# Nanobody variants against a Blastococcus DUF6758 family protein

The target was a DUF6758 family protein from Blastococcus, possibly a single domain of it. Its site was largely hydrophobic and combined strand, helix and loop residues. Structures and binding effects here were all computed, not measured.

Target sequence: MSASPVCPRCGEPLAVRHGSEAHAWCHVHGAVTPLHHTALVAHDAIAAVTADARVPAWVPDPVPPGWAVTGLAWGGEPNARAIVVDCAGPGPLGGAAELVLVAEEPGTGVGCGYAGLPGLDPGDVISGPSSVGVEAAGQHAPLWAVPTREDRAAFVGEAYGVWLWLVMWPMSAAWLLVEELRLLDLRERIYPDLPLGPVGEHLLPGR

Starting nanobody, numbered sequentially along the chain: DVQLQASGGGSVQAGGSLRLSCVASQNMYNIGQIGWYRQVPGSQRERVALIINFIILVAGSVEGRFTISRDNAKNSIYLQMNNLKPEDSAVYYCRAFYGGDYWGQGTQVTVSS

This is the structural model for those sequences.
Amino acid sequence: MSASPVCPRCGEPLAVRHGSEAHAWCHVHGAVTPLHHTALVAHDAIAAVTADARVPAWVPDPVPPGWAVTGLAWGGEPNARAIVVDCAGPGPLGGAAELVLVAEEPGTGVGCGYAGLPGLDPGDVISGPSSVGVEAAGQHAPLWAVPTREDRAAFVGEAYGVWLWLVMWPMSAAWLLVEELRLLDLRERIYPDLPLGPVGEHLLPGR
Amino acid sequence: DVQLQASGGGSVQAGGSLRLSCVASQNMYNIGQIGWYRQVPGSQRERVALIINFIILVAGSVEGRFTISRDNAKNSIYLQMNNLKPEDSAVYYCRAFYGGDYWGQGTQVTVSS
């Protein structure tokens, strides 16, 4: 009983074709991995999305002051191959800010959709010296800046054998990465006092 | 290991301009983060402007007045400070992240009314 899935590339609603749940159709992008989503984040929703998931569900630990988890998105069946955690709060330099964390196996297109890249995977972005890093479940994960639209800052790297994306709005929210963020995998630890809040502007890609 | 040399500070009247320079001992292209902080005695060091690859971050308090730029051929970054205000008075430090934090010695900026 989830909301209708969307295209991971553009966030448009997908057609549900008779007899074909594995290949939902985007009018713009053709056959895609359906992206399911919810703004009703609770322990039950987290547990359902993370059950036997093939990828981590990343969240900042601690969640920055005044920030909250505001939504989840996921793709792949029966076990999620992409998990999106949407967070929102006060920007480091003032105003409202949003952070989307994506863990995904290659080929889903989810990270690129949020980052504003045209392909399914990062391509040549991961080359040369890394720009920043995070501590993902106790291990350092270097991140590379993604050239994209000027309304956001996007970074990609690899953690635990899958892609890790951080996408932030506005670009100034990237000040959060100046000192290394710590990420907790919600599959492996209960976060009993996880701050939860109303849906952000960027739960769906393509915006 | 990165050594940073900051210069260009001085005294100026409100509304004036200054340009700060910072020269790095390493190839600037290989430095993942580089930029400027400032500190008034008795206060915490405040973020001013930072370059992360092609991402430029500028503090809200100086947006539209300060511009950070990079010259890789000279291994230098610059902070162009326009329309200076008395509250901009501080010691300005350049900072680089290159496997760890590295700080320059600072350069004093004093803005009089």

The binder's CDR2 made most of the starting contacts. Its I52, F54 and I55 covered the target's strands and an adjoining loop, while L50, L57 and framework residue R47 lay against the helical stretch around target W175. All edits were to the binder, and the starting design was the first running best.

## 1. Y29A and L57Y

Y29A with L57Y was predicted to be highly detrimental to binding. Binder Y29, in CDR1, had made no stable contact, whereas L57 had rested on target S172, A174 and W175. Tyrosine may have been too bulky there, but the variant could not be docked reliably, leaving the cause uncertain.

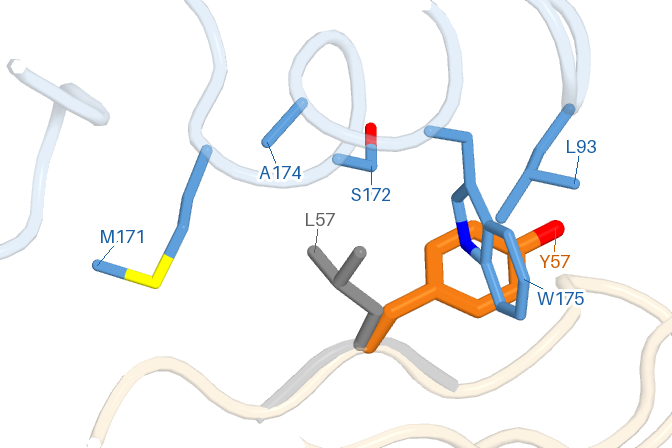
L57Y, overlaid on the earlier pose, near target M171, S172, A174 and W175, with the old side chain gray, the new one orange and target residues blue. Dashes in these pictures mark polar contacts in a single prediction; some don't hold up in repeat predictions, and the text doesn't count them.

## 2. V58N and A59F

Carrying V58N and A59F, the nanobody was predicted to bind more weakly than the running best. In CDR2, F59 packed against target L93 and W175, where alanine had only grazed L93. However, N58 lost valine's light touch on W175, and binder L50 left target V178. The new aromatic contact apparently did not cover these losses.

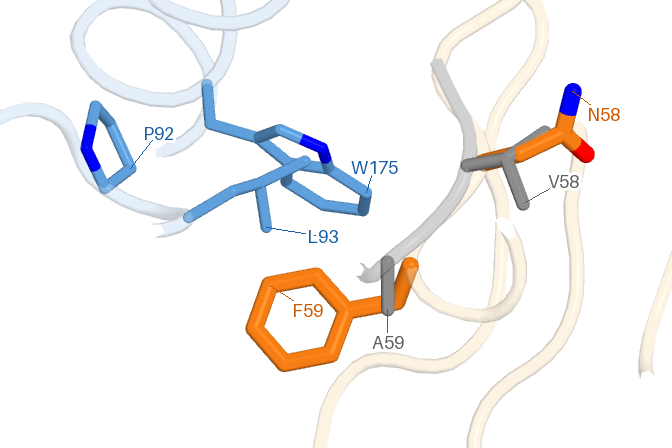
A59F and V58N beside target P92, L93 and W175.

## 3. G32P and N53S

With G32P and N53S, recognition of the target was expected to improve. In CDR1, glycine had only brushed target S130 and S131, whereas P32 sat against S131. In CDR2, S53 kept asparagine's faint contacts with target S131 and A145. Proline may have added packing and stiffened the loop, though neither edit was tested alone. Both were carried forward.

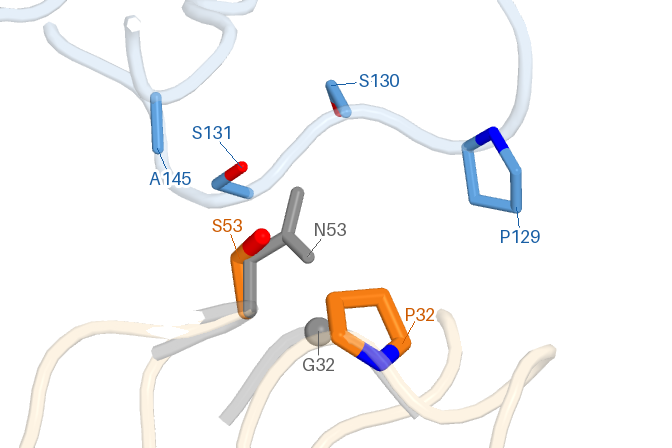
G32P and N53S with target P129, S130, S131 and A145.

## 4. Q33L and V58K

In our computational screen, Q33L with V58K weakened binding. Binder Q33, in CDR1, had hydrogen-bonded to the backbone of target S131. A leucine side chain cannot do that, and L33 leaned on target V178 instead. K58 put a charge beside hydrophobic target L93 and no longer reached W175, while binder L57 lost target S172. Either edit could have been responsible.

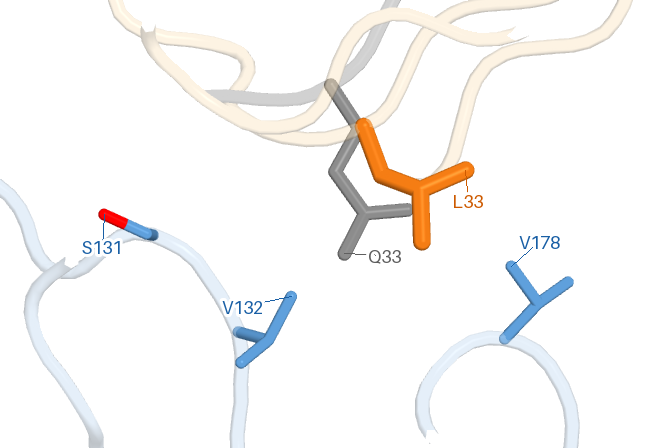
Q33L among target S131, V132 and V178.

## 5. L57T and A59E

For the L57T and A59E variant, predicted binding deteriorated. The shorter, more polar T57 kept target S172 and W175 but lost A174, and the charged E59 merely skimmed L93. Binder Y37 gained target W175, and R47 gained L93 and a hydrogen bond to the P92 backbone. These additions seemingly did not offset the poorer hydrophobic fit.

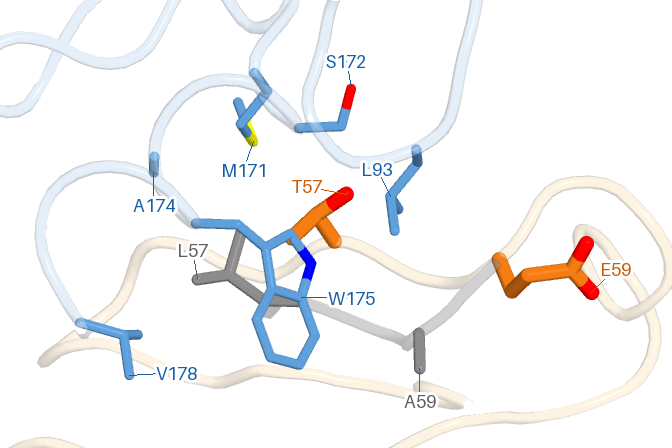
L57T and A59E near target L93, S172, A174 and W175.

## 6. P32K and V58L

P32K with V58L was roughly neutral for modelled binding. K32 stretched across target P129, S130 and S131, where proline had met only S131, and L58 touched L93 and W175 as lightly as valine had. Wider coverage of this loop brought no net gain, and the running best stood.

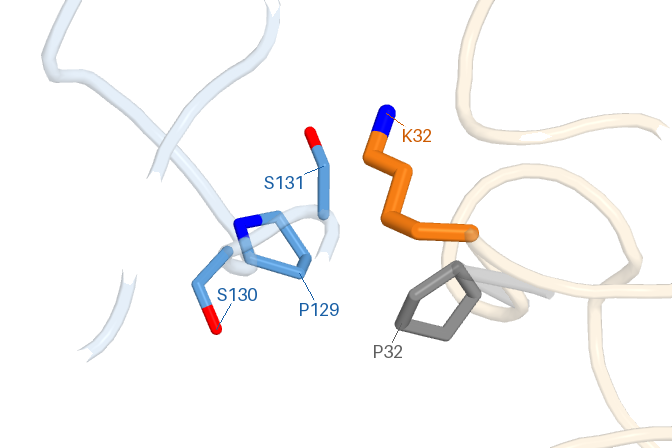
P32K alongside target P129, S130 and S131.

## 7. P32N and F54T

The nanobody carrying P32N and F54T was predicted to be a much weaker binder than the running best. N32 traded packing on target S131 for a hydrogen bond to the P129 backbone. Binder F54 had covered target A145, V146 and P147, but T54 held no lasting contact. Uncovering that nonpolar patch was the likelier cause.

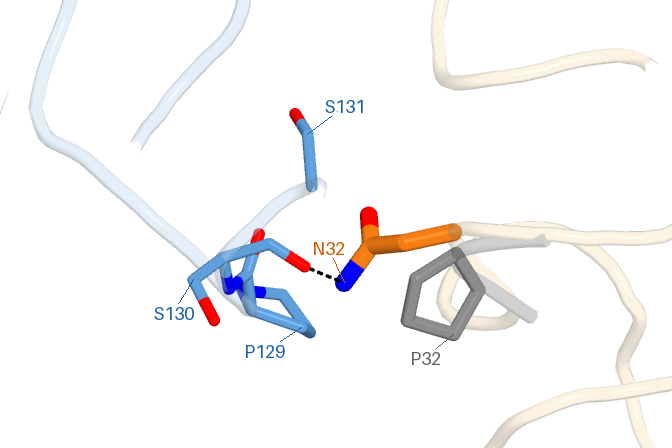
P32N next to target P129, S130 and S131.

## 8. V58Y and D101I

Once V58Y and D101I were made, computed recognition of the target improved. Valine had only brushed target L93 and W175, whereas Y58 hydrogen-bonded to W175 through its own backbone. Binder P32 also gained target P129, and R47 bonded to the P92 backbone. Tyrosine may thus have helped by settling the loop's position. CDR3 position 101 had no stable contact before or after, so its share was unknown. Both edits joined the running best.

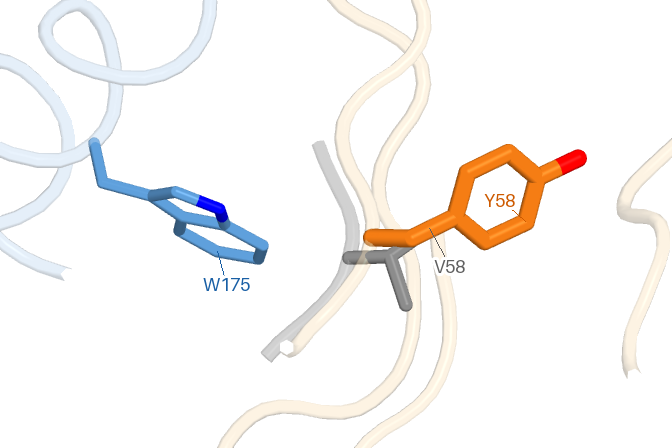
V58Y beside target W175.

## 9. N30A and I55T

Our screen predicted that N30A with I55T would sharply weaken binding. In CDR1, position 30 grazed target P129 either way. Binder I55 had bridged target A153, F155 and M171, but T55 kept only M171, probably being too small and polar for this hydrophobic cluster. Binder S53 gained a hydrogen bond to target S131, while R47 lost its bond to P92.

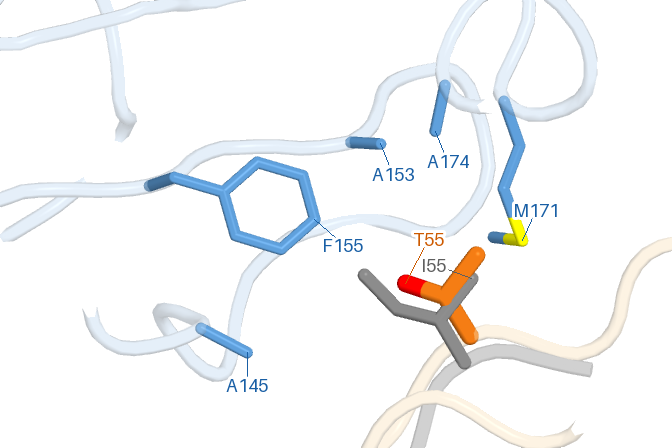
I55T amid target A153, F155 and M171.

## 10. P32Y and R95A

For the P32Y and R95A variant, modelled binding deteriorated greatly. Binder P32 had packed against target P129 and S131, and R95, in CDR3, had just reached V178. No dependable pose emerged. Tyrosine might have crowded the target's loop, or arginine might have supported the binder's own structure.

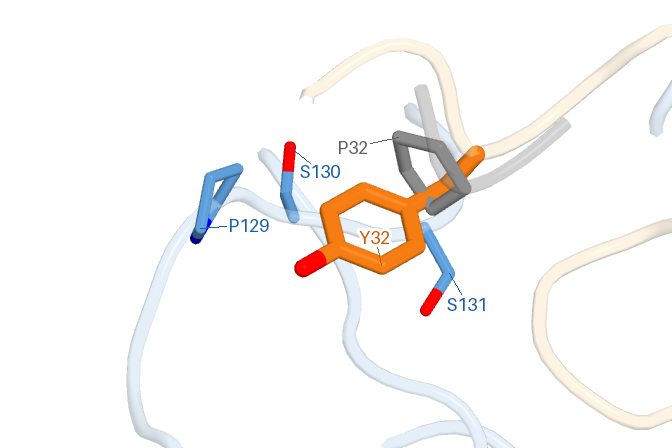
P32Y by target P129, S130 and S131.

## 11. F54S and L57P

F54S with L57P was computed to be severely detrimental, and its placement on the target was unresolved. Serine removed the ring that had covered target A145, V146 and P147. Proline replaced the leucine lying on M171, A174 and W175, and may also have distorted the CDR2 backbone.

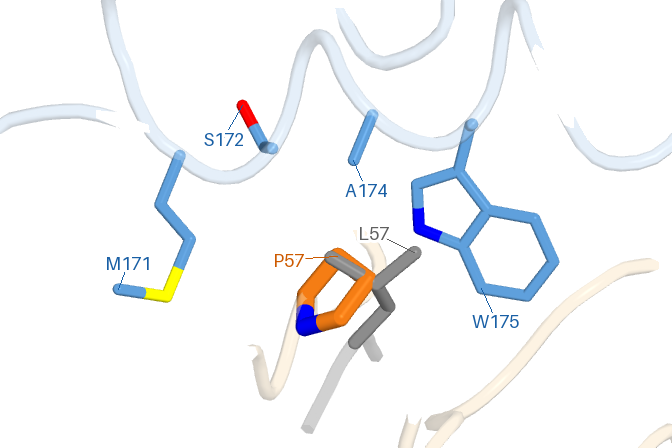
L57P near target M171, S172, A174 and W175.

## 12. Q33L and Y58W

Carrying Q33L and Y58W, the binder was expected to be far weaker than the running best. L33 again exchanged the hydrogen bond to target S131 for packing on V178. W58 lost the bond to target W175 and only skimmed L93. Binder F97 gained V178, but P32, I52 and I55 lost target P129, V132 and A153 respectively, suggesting a shift across the interface.

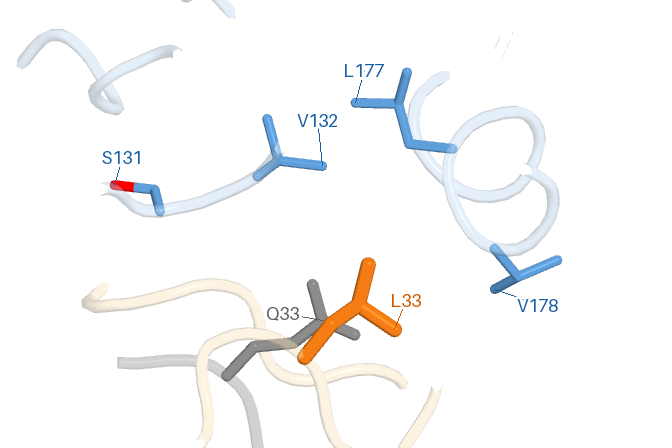
Q33L with target S131, V132, L177 and V178.

## 13. N30D and P32E

With N30D and P32E, predicted recognition continued essentially unaltered. D30 grazed target P129 as asparagine had. E32 replaced proline's packing with a hydrogen bond to target S130, while binder Q33 lost its bond to S131. The exchanges may have balanced out along this polar edge. Neither edit was kept.

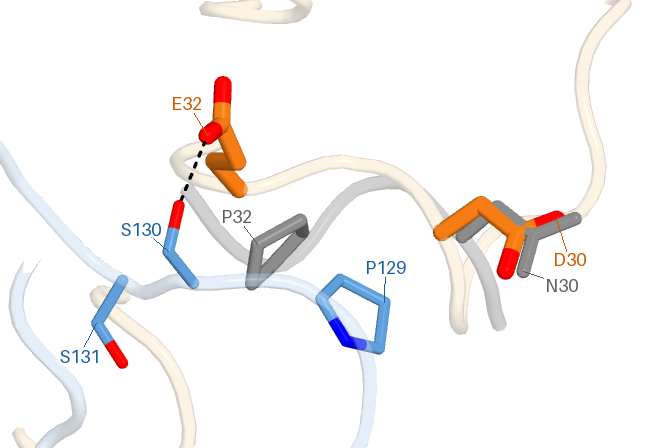
P32E and N30D along target P129, S130 and S131.

## 14. L57M and F97M

In the computational screen, L57M with F97M weakened binding substantially. M57 kept leucine's partners on the target helix and added S172. In CDR3, position 97 moved from brushing target S131 to brushing V178. Binder R47 gained target L93 but lost its bond to P92, P32 lost P129, and L50 lost V178. These scattered losses may have mattered, since the contacts at 57 did not explain the drop.

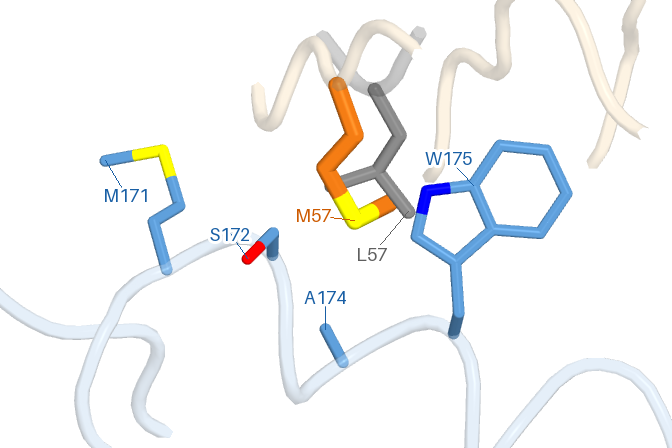
L57M against target M171, S172, A174 and W175.

## 15. L57I and R95F

For the L57I and R95F variant, predicted binding fell steeply. I57 kept target W175 and gained S172 but lost M171 and A174, perhaps because isoleucine branches closer to the backbone. F95, like arginine, scarcely met V178. Binder Y29, Y37 and R47 picked up contacts, but P32 lost target P129, Q33 lost its hydrogen bond, and I55 left A153.

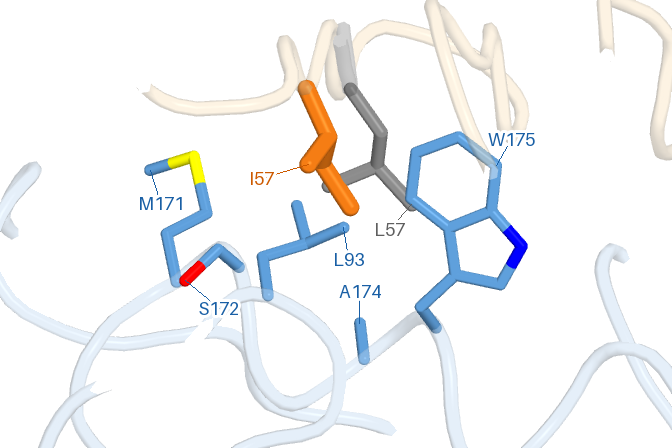
L57I beside target M171, S172, A174 and W175.

## 16. L50G and I55G

L50G with I55G was predicted to be very detrimental to binding, and gave no trustworthy pose. Binder L50 had covered target W175 and V178, and I55 had covered A153, F155 and M171. Glycines removed both side chains, presumably leaving cavities and a looser CDR2.

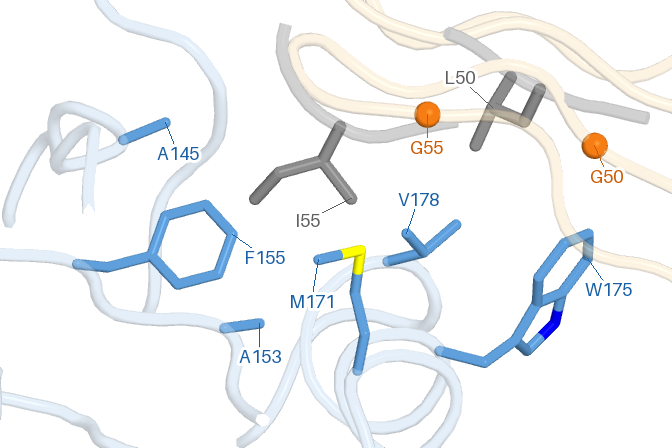
I55G and L50G with target A153, F155, M171, W175 and V178.

## The final design

The best design overall was variant 8, which carried G32P, N53S, V58Y and D101I. It had a confidently modelled interface and was predicted to bind far better than the start.

Final sequence: DVQLQASGGGSVQAGGSLRLSCVASQNMYNIPQIGWYRQVPGSQRERVALIISFIILYAGSVEGRFTISRDNAKNSIYLQMNNLKPEDSAVYYCRAFYGGIYWGQGTQVTVSS

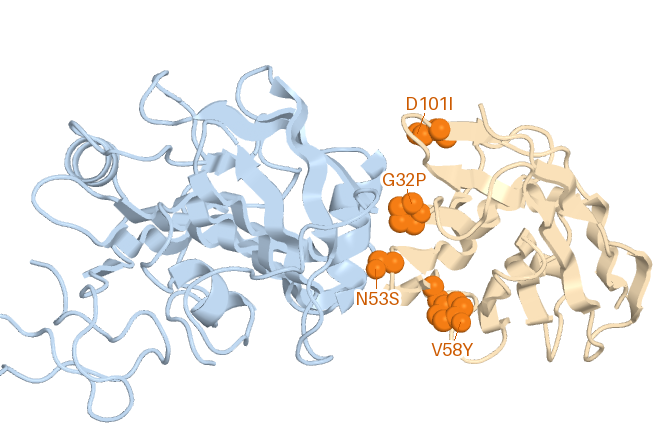
The final complex, with the target pale blue, the binder pale orange and side chains differing from the start as orange spheres.

## What this target wants from a binder

The predictions favored a hydrophobic CDR2 core, although edits always came in pairs, so single-position preferences are inferences. Binder F54 supplied a ring for target A145, V146 and P147, and I55 a branched aliphatic chain for A153, F155 and M171. L50 covered target W175 and V178. Every variant with a smaller residue at these positions fared much worse. I52, on target S131, V132 and F155, and R47, on P92 and W175, also carried the interface but were never edited.

Leucine was favored at binder position 57, against target M171, A174 and W175, since even variants with methionine or isoleucine fell well behind. At 58, tyrosine accompanied a gain and a backbone hydrogen bond to W175, while variants with asparagine, lysine or tryptophan lost ground.

The edge at target P129 to S131 was more tolerant. Proline at binder position 32 was retained, but variants with lysine or glutamate did about as well. Glutamine was preferred to leucine at 33, although its hydrogen bond could be lost without a net penalty.

Overall, the predictions argued against shrinking the CDR2 core, making it polar or replacing R95, and against accepting new peripheral contacts at the expense of the central hydrophobic fit.